Designing a minibinder against a Haloferacales phosphatase

The target, the catalytic domain of a dual specificity phosphatase from Haloferacales: MTFTRWEPYGGPRACFGMDEVGAGIFVGTRSDAEDESLLRDRGVDAVVSLTHDDPDTGSVARVDTPMTDGPQNEYSAFVDAVETVVARREAGQRVLVHCSAGASRSPAVAAAAMTRLTDRGLDEAFEQVLARRPEVDPHDALVRRAVTFVARDRE

The starting 65-residue binder: MREEVLREIERIIRNGKDPRSILRELMNLAERAIAEENPEDLEIVEDYFVPYQHRFLKEKRRERQ

Predicted complex (target, then binder):
Amino acid sequence: MTFTRWEPYGGPRACFGMDEVGAGIFVGTRSDAEDESLLRDRGVDAVVSLTHDDPDTGSVARVDTPMTDGPQNEYSAFVDAVETVVARREAGQRVLVHCSAGASRSPAVAAAAMTRLTDRGLDEAFEQVLARRPEVDPHDALVRRAVTFVARDRE
Amino acid sequence: MREEVLREIERIIRNGKDPRSILRELMNLAERAIAEENPEDLEIVEDYFVPYQHRFLKEKRRERQ
Repeated sequence: MTFTRWEPYGGPRACFGMDEVGAGIFVGTRSDAEDESLLRDRGVDAVVSLTHDDPDTGSVARVDTPMTDGPQNEYSAFVDAVETVVARREAGQRVLVHCSAGASRSPAVAAAAMTRLTDRGLDEAFEQVLARRPEVDPHDALVRRAVTFVARDRE
Repeated sequence: MREEVLREIERIIRNGKDPRSILRELMNLAERAIAEENPEDLEIVEDYFVPYQHRFLKEKRRERQ
């Protein structure tokens, strides 16, 4: 971790970068996704990008599943993202799922994916994501998408 | 209908032993709403689950300080 990611006086970005939140899943920012040396140092095999632009992940594989952070988030976009993370993990790949700040969209996708990859409930998955990445603060709409996904997946 | 699911949610919250058990029972109710193809009931359950999940996370954040 470099001082360029340091957060003086409680500044806008944590100096810790992307975080491994469990089940082989990392959560992070757009800047983390564009840091190829960080991705390789942490053993990230694939990036699942939730932003509407194309982060340059260098030679690390990237799959784009863009989605809105808010009430206009479409369920099908949320499902696409979760299914992509799960598929990569089931293939044995360590995965970064990222959004802009790593605080809302990607934590919700990660939590939902963890319920499929483990026997944890959604409550436990969110708790673990928060424990590993304290700045997590998902929008109500993203939590709602995760609830719908898990309820349909387990029905 | 709506009154029935609201009474069940109230019972879950009133009878819950702890926040985790309440969230799990609300998830069971969401699964039931899906199985019954009842999107209105699902929406109501989610309206309670979401803020309760945030309350649970806020409590956990305070415990880690």

The site is mostly helical, with nonpolar Leu122, Phe126, Leu130, Val143, Val147, Val150 and Ala151 lying among charged Asp123, Glu124, Glu127, Asp140 and Arg144. The binder covers it with its second and third helices. Residues numbered above 120 are the target's, and the others are the binder's. All structures and outcomes here are computed, and none has been checked by experiment. Each mutant is made from, and compared with, the best design so far, called the template.

1. Q: Is the R24Q, A35R, E46K mutant predicted to bind less well than the starting template? A: No; better binding is predicted, and it becomes the template. Gln24 gives up salt bridges to Asp123 and Glu124, while Arg35 leans on Glu155. Lys46 keeps the contacts with Val147 and Thr148 but faces like charges in Arg144 and Arg145. Glu43 now pairs with Arg144, perhaps compensating.

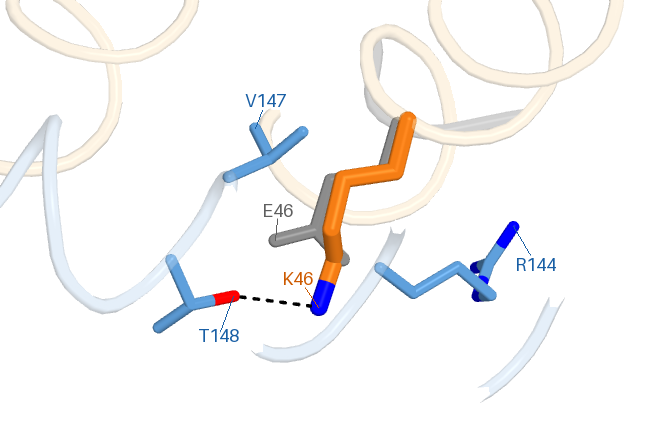
E46K beside Arg144, Val147 and Thr148, with the old side chain gray, the new one orange and target residues blue. Only one of the repeated predictions is pictured each time, with dashes for its possible hydrogen bonds; only those that persist from model to model count as bonds in the text.

2. Q: How do A30D and F49Y affect the favorability of binding? A: It is predicted to fall steeply, and no reliable pose emerges. In the template, Ala30 grazes Val147 and Ala151, and Phe49 rests on Leu122, Val143 and Val147. Burying a carboxylate beside this nonpolar patch could be costly.

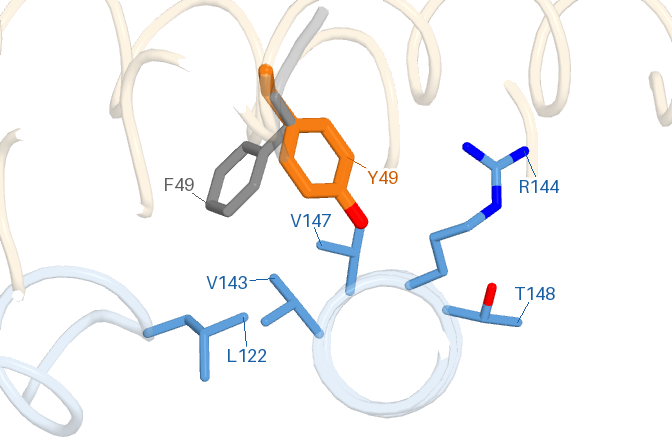
F49Y, laid onto the template's pose, near Leu122, Val143 and Val147.

3. Q: After F49Y and R64L, does the binder hold the target more or less avidly? A: More avidly, the prediction says, and both edits carry forward. Tyr49 keeps the phenylalanine's contacts, which points to A30D as the previous mutant's problem. Position 64 moves from Ala131 to Leu130, a natural partner for leucine, and Arg61 adds a hydrogen bond to the Pro134 backbone.

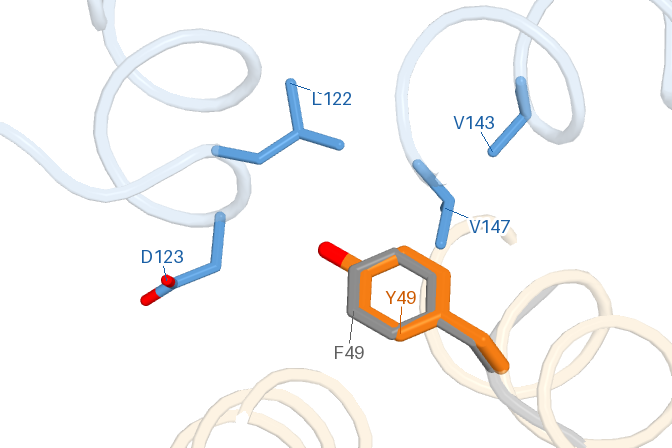
F49Y with Leu122, Val143 and Val147.

4. Q: Is the M27L, D47E mutant expected to bind worse? A: Yes, worse, so the template stays. Branched Leu27 retains Val150 and Ala151 but misses Leu122 and Val147, which the longer methionine reaches. Glu47 loses the aspartate's salt bridge to Arg144. Either loss could matter.

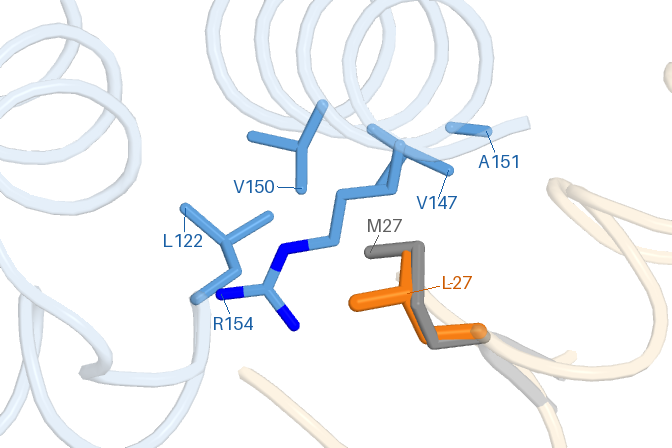
M27L among Leu122, Val147, Val150 and Ala151.

5. Q: Is weaker binding expected from K46R, Y49V and L57I? A: Yes, much weaker binding is predicted. Little Val49 holds only Val147, leaving Leu122 and Val143. Arg46 keeps a like charge near Arg144 without the lysine's packing or Thr148 hydrogen bond, and Glu43's salt bridge goes. Ile57 preserves the leucine's contacts, so the other edits look likelier causes.

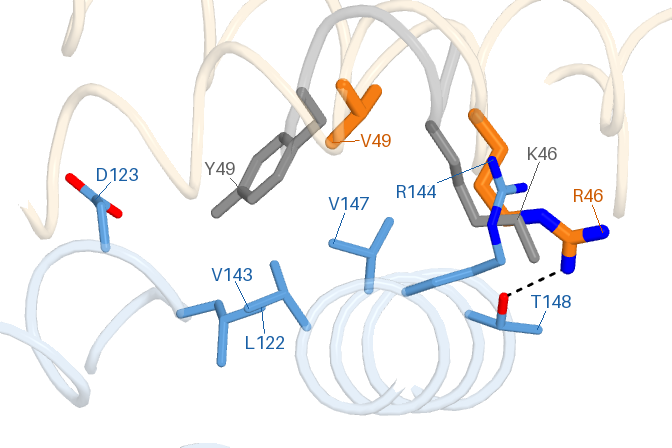
K46R and Y49V near Leu122, Val143, Arg144 and Val147.

6. Q: What do R20Y, K46I and L64A do to the favorability of binding? A: The computed favorability goes down. Tyr20 trades salt bridges with Asp123 and Glu127 for packing and a hydrogen bond to Glu127. Ile46 removes the like charge but cannot hydrogen-bond to Thr148, and Ala64 falls short of Leu130. The blame cannot be apportioned.

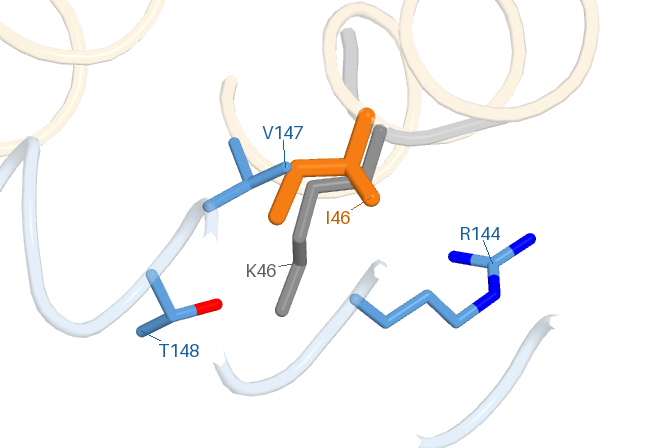
K46I beside Arg144, Val147 and Thr148.

7. Q: With A30K and E31L, is binding more or less avid? A: Far less avid in the model, and the binder sits differently. Lys30 pairs with Asp137, while position 31 leaves Ala151 and Arg154 for Asp123 and Phe126. The original pose plausibly has no room for a long, charged side chain at 30.

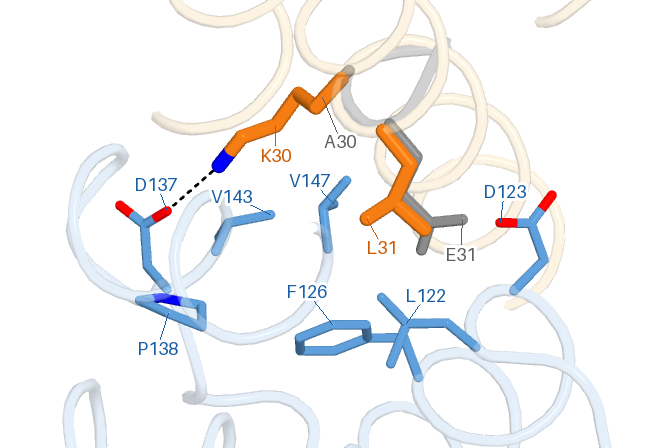
A30K and E31L near Asp123, Phe126 and Asp137, with the old binder laid onto the new pose.

8. Q: Is the Q24K, E31W mutant predicted to bind worse? A: No, about equally, and the template stands. Lys24 gains a salt bridge to Glu124. Trp31 lies along Arg154 and Glu155 but leaves Ala151, and Asn28 hydrogen-bonds to Arg154. The new contacts bring no evident net benefit.

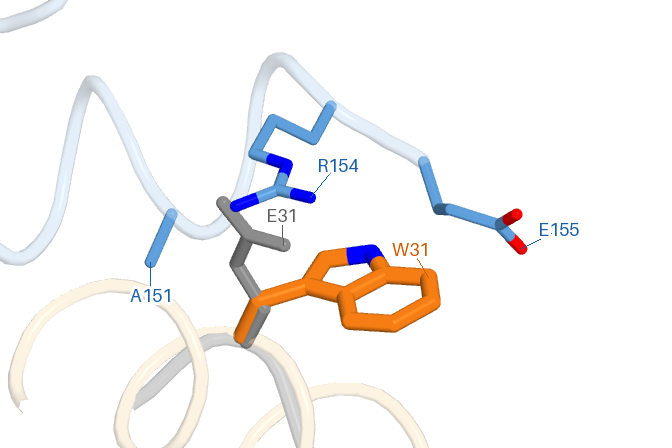
E31W with Ala151, Arg154 and Glu155.

9. Q: Is the E31I, H54F mutant expected to bind less well? A: No, comparable binding is predicted, and neither edit is kept. Ile31 adds Glu155 to the glutamate's contacts. Phe54 exchanges the histidine's hydrogen bond to Asp140 for packing against Pro138, Asp140 and Val143. Gains and losses may cancel.

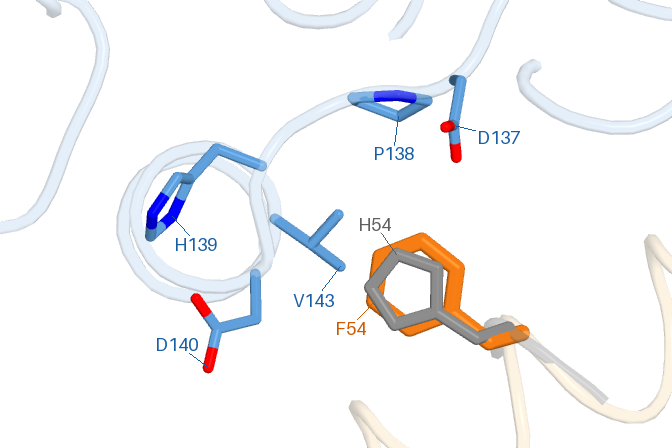
H54F near Pro138, Asp140 and Val143.

10. Q: How does the favorability of binding respond to I34L and D47E? A: It is predicted to drop. Leu34 keeps Ala151 and Arg152 but loses Glu155. This time Glu47 retains the Arg144 salt bridge, so a broken bridge cannot explain both D47E results; the longer side chain may simply fit less comfortably.

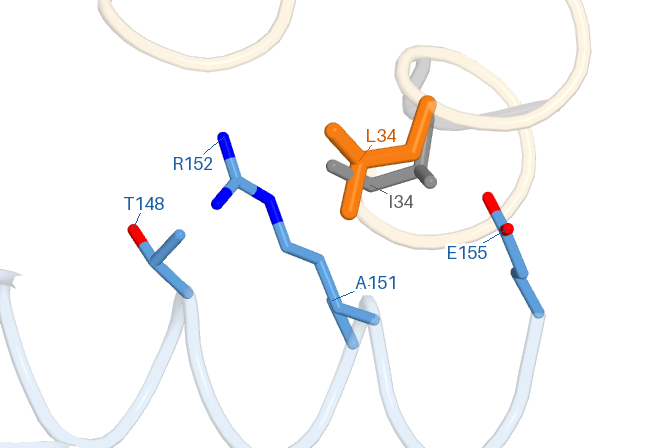
I34L beside Ala151, Arg152 and Glu155.

11. Q: After E31I and Q53F, does the binder grip more or less avidly? A: More avidly, by prediction, and this becomes the template. Ile31 again spans Ala151, Arg154 and Glu155. Phe53 replaces a polar amide against Phe126 and Val143 and also reaches Pro138, a nonpolar setting that should suit a ring. Gln24 gains a hydrogen bond to Asp123, though Tyr49 leaves Leu122 and Leu57 eases off Phe126. Trial 9 hints that Phe53 contributes more than Ile31, without isolating it.

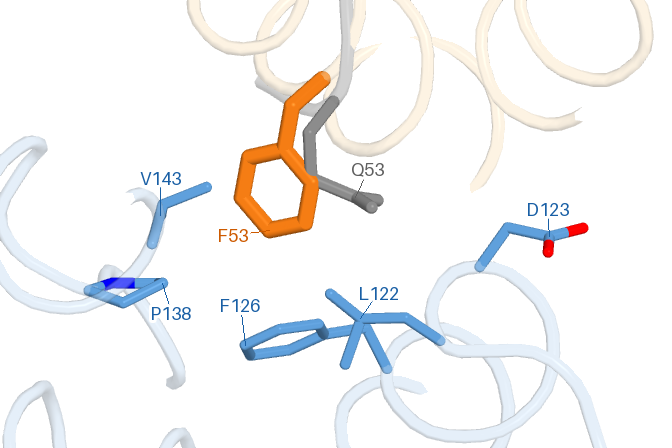
Q53F with Phe126, Pro138 and Val143.

12. Q: Is the Q24K, F53W mutant expected to bind worse? A: No, about equally, so the template stays. Trp53 meets the same residues as phenylalanine, suggesting room for a larger ring. Lys24 replaces a hydrogen bond with salt bridges to Asp123 and Glu124, again without a net gain.

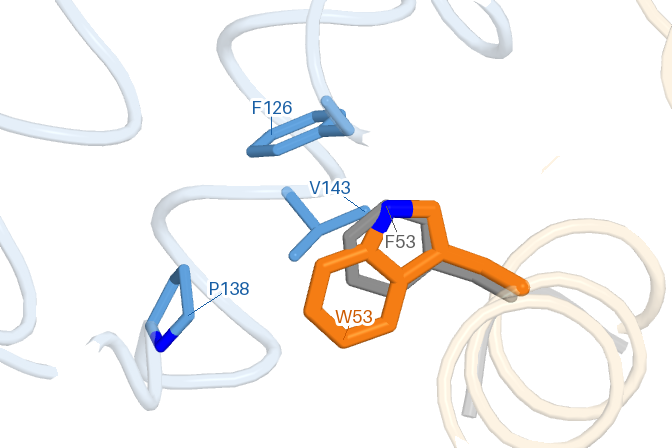
F53W against Phe126, Pro138 and Val143.

13. Q: Is weaker binding predicted with R20S, I34V and L57M? A: No, similar binding is expected, and the template is unchanged. Ser20 offers a hydrogen bond to Asp123 in place of the arginine's salt bridges, which therefore seem dispensable. Val34, branched like isoleucine, keeps its contacts, and Met57 settles against Leu130.

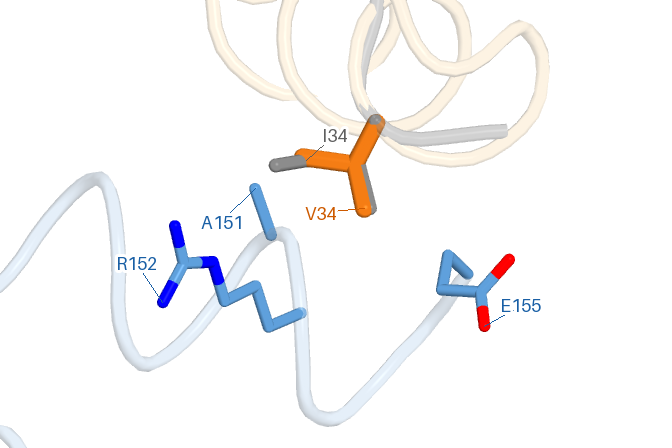
I34V beside Ala151, Arg152 and Glu155.

14. Q: How is the favorability of binding affected by A30I and F53L? A: It goes down in the model. Ile30 presses against Val147, which alanine only brushes, and Tyr49 loses Val143. Leu53 keeps Phe126 and Val143 but misses Pro138. Crowding at 30, the missing ring, or both may be responsible.

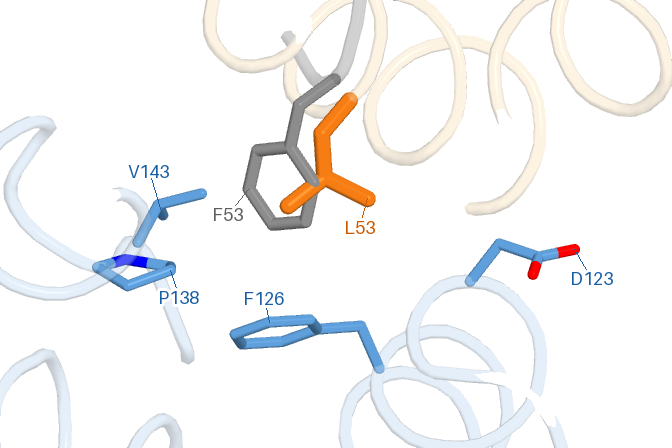
F53L near Phe126, Pro138 and Val143.

15. Q: After L42H and K60E, is binding more or less avid? A: Much less avid, as computed. Glu60 turns a salt bridge with Glu127 into a meeting of negative charges, a likely penalty. His42 contacts Arg144, whereas leucine only skims Thr148, and Met27 slips off Val150 and Ala151.

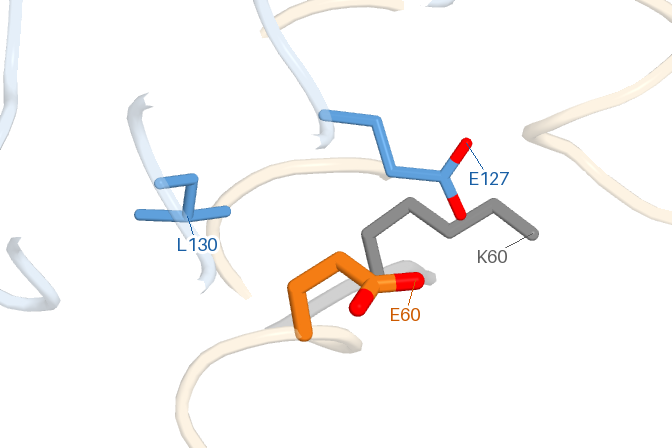
K60E with Glu127 and Leu130.

16. Q: Is the R20S, I34V, K46L mutant predicted to bind worse? A: No, about equally, and it is not adopted. Ser20 and Val34 behave as before. Leu46 still lies against Arg144 and Val147, shedding both the like charge and the Thr148 hydrogen bond. Position 46 apparently need not be positive.

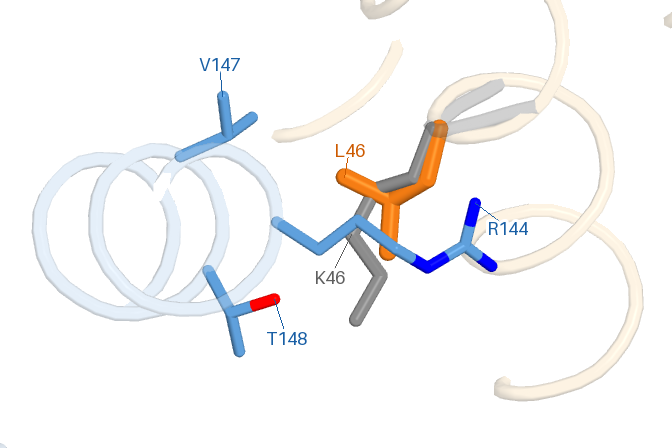
K46L beside Arg144, Val147 and Thr148.

17. Q: Is the L42Y, F56V mutant expected to bind less well? A: Yes, far weaker binding is predicted, with a shifted pose. Phe56 lies across Asp123 and Glu127, whereas Val56 hardly reaches Glu127. Bulky Tyr42 makes only glancing contacts, and Met27 loses Val147 and Val150. Either edit could unseat the helices.

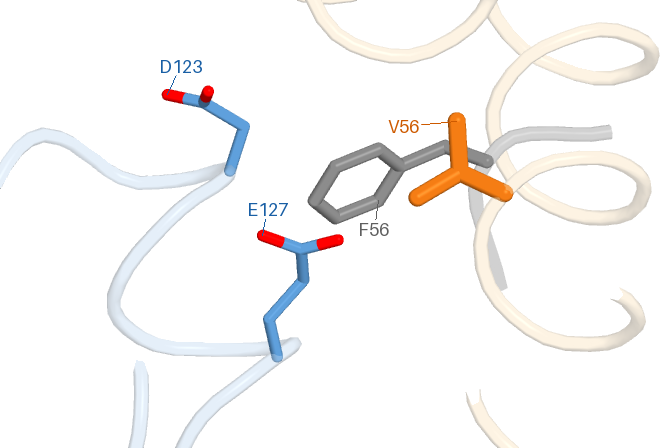
F56V near Asp123 and Glu127.

18. Q: What happens to the favorability of binding with M27W, D47Q and F53I? A: It is predicted to fall sharply. Despite its bulk, Trp27 loses Leu122. Neutral Gln47 cannot form the salt bridge to Arg144, and Ile53 touches Asp123 but misses Pro138. These losses may add up.

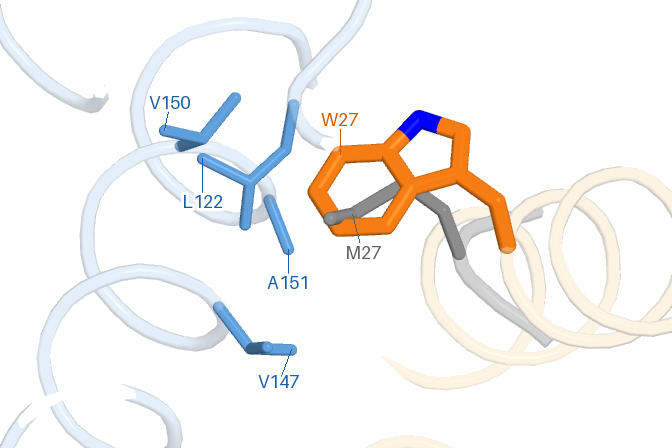
M27W among Leu122, Val147, Val150 and Ala151.

19. Q: After L23F, R35W and K46R, does the binder hold on more or less avidly? A: Less avidly, the model indicates, so the template stays. Phe23 leans on Asp123, and Trp35 meets Arg154, Glu155 and the Ala151 backbone, where the old side chains barely register. However, Arg46 again loses Val147 and Thr148, and Met27 leaves Val150 and Ala151. Gains at the rim seem not to repay losses in the middle.

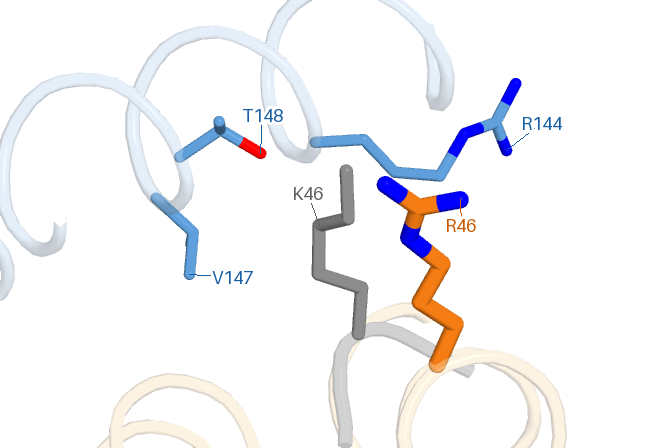
K46R beside Arg144, Val147 and Thr148.

The best design is the mutant from trial 11, which carries R24Q, E31I, A35R, E46K, F49Y, Q53F and R64L. It has a confidently modelled interface and is predicted to bind far better than the start.

Its sequence: MREEVLREIERIIRNGKDPRSILQELMNLAIRAIREENPEDLEIVKDYYVPYFHRFLKEKRRELQ

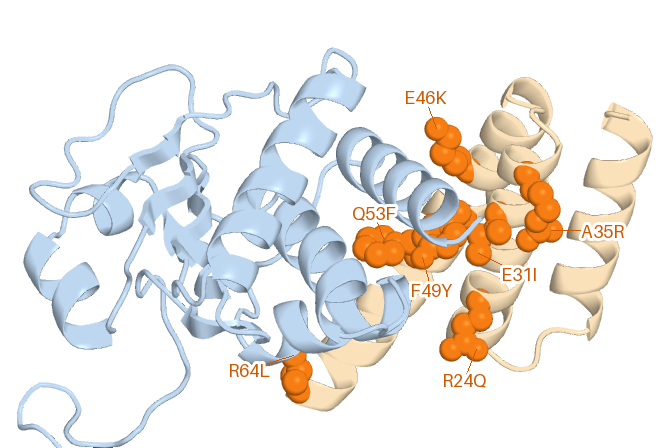
The final complex, with the target pale blue, the binder pale orange and side chains that differ from the start as orange spheres.

What does this target want? The predictions favor a nonpolar center: flexible Met27 reaching from Leu122 to Ala151, small Ala30, an aromatic ring at 49 over Val143 and Val147, and another at 53 against Phe126, Pro138 and Val143. Around it they favor isoleucine at 31, isoleucine or valine at 34, Phe56 across Asp123 and Glu127, and Leu64 by Leu130. The preferred polar anchors are Glu43 and Asp47 facing Arg144, Lys60 facing Glu127, and Arg61 bonding to the loop backbone. Lysine or leucine serves at 46, and extra salt bridges at 20 and 24 appear optional.

Because edits always come in groups, the warnings are inferences. The predictions disfavor mutants that enlarge or charge position 30, replace Met27, Leu42 or Asp47, remove the rings at 49, 53 or 56, or put arginine at 46 or an acid at 60.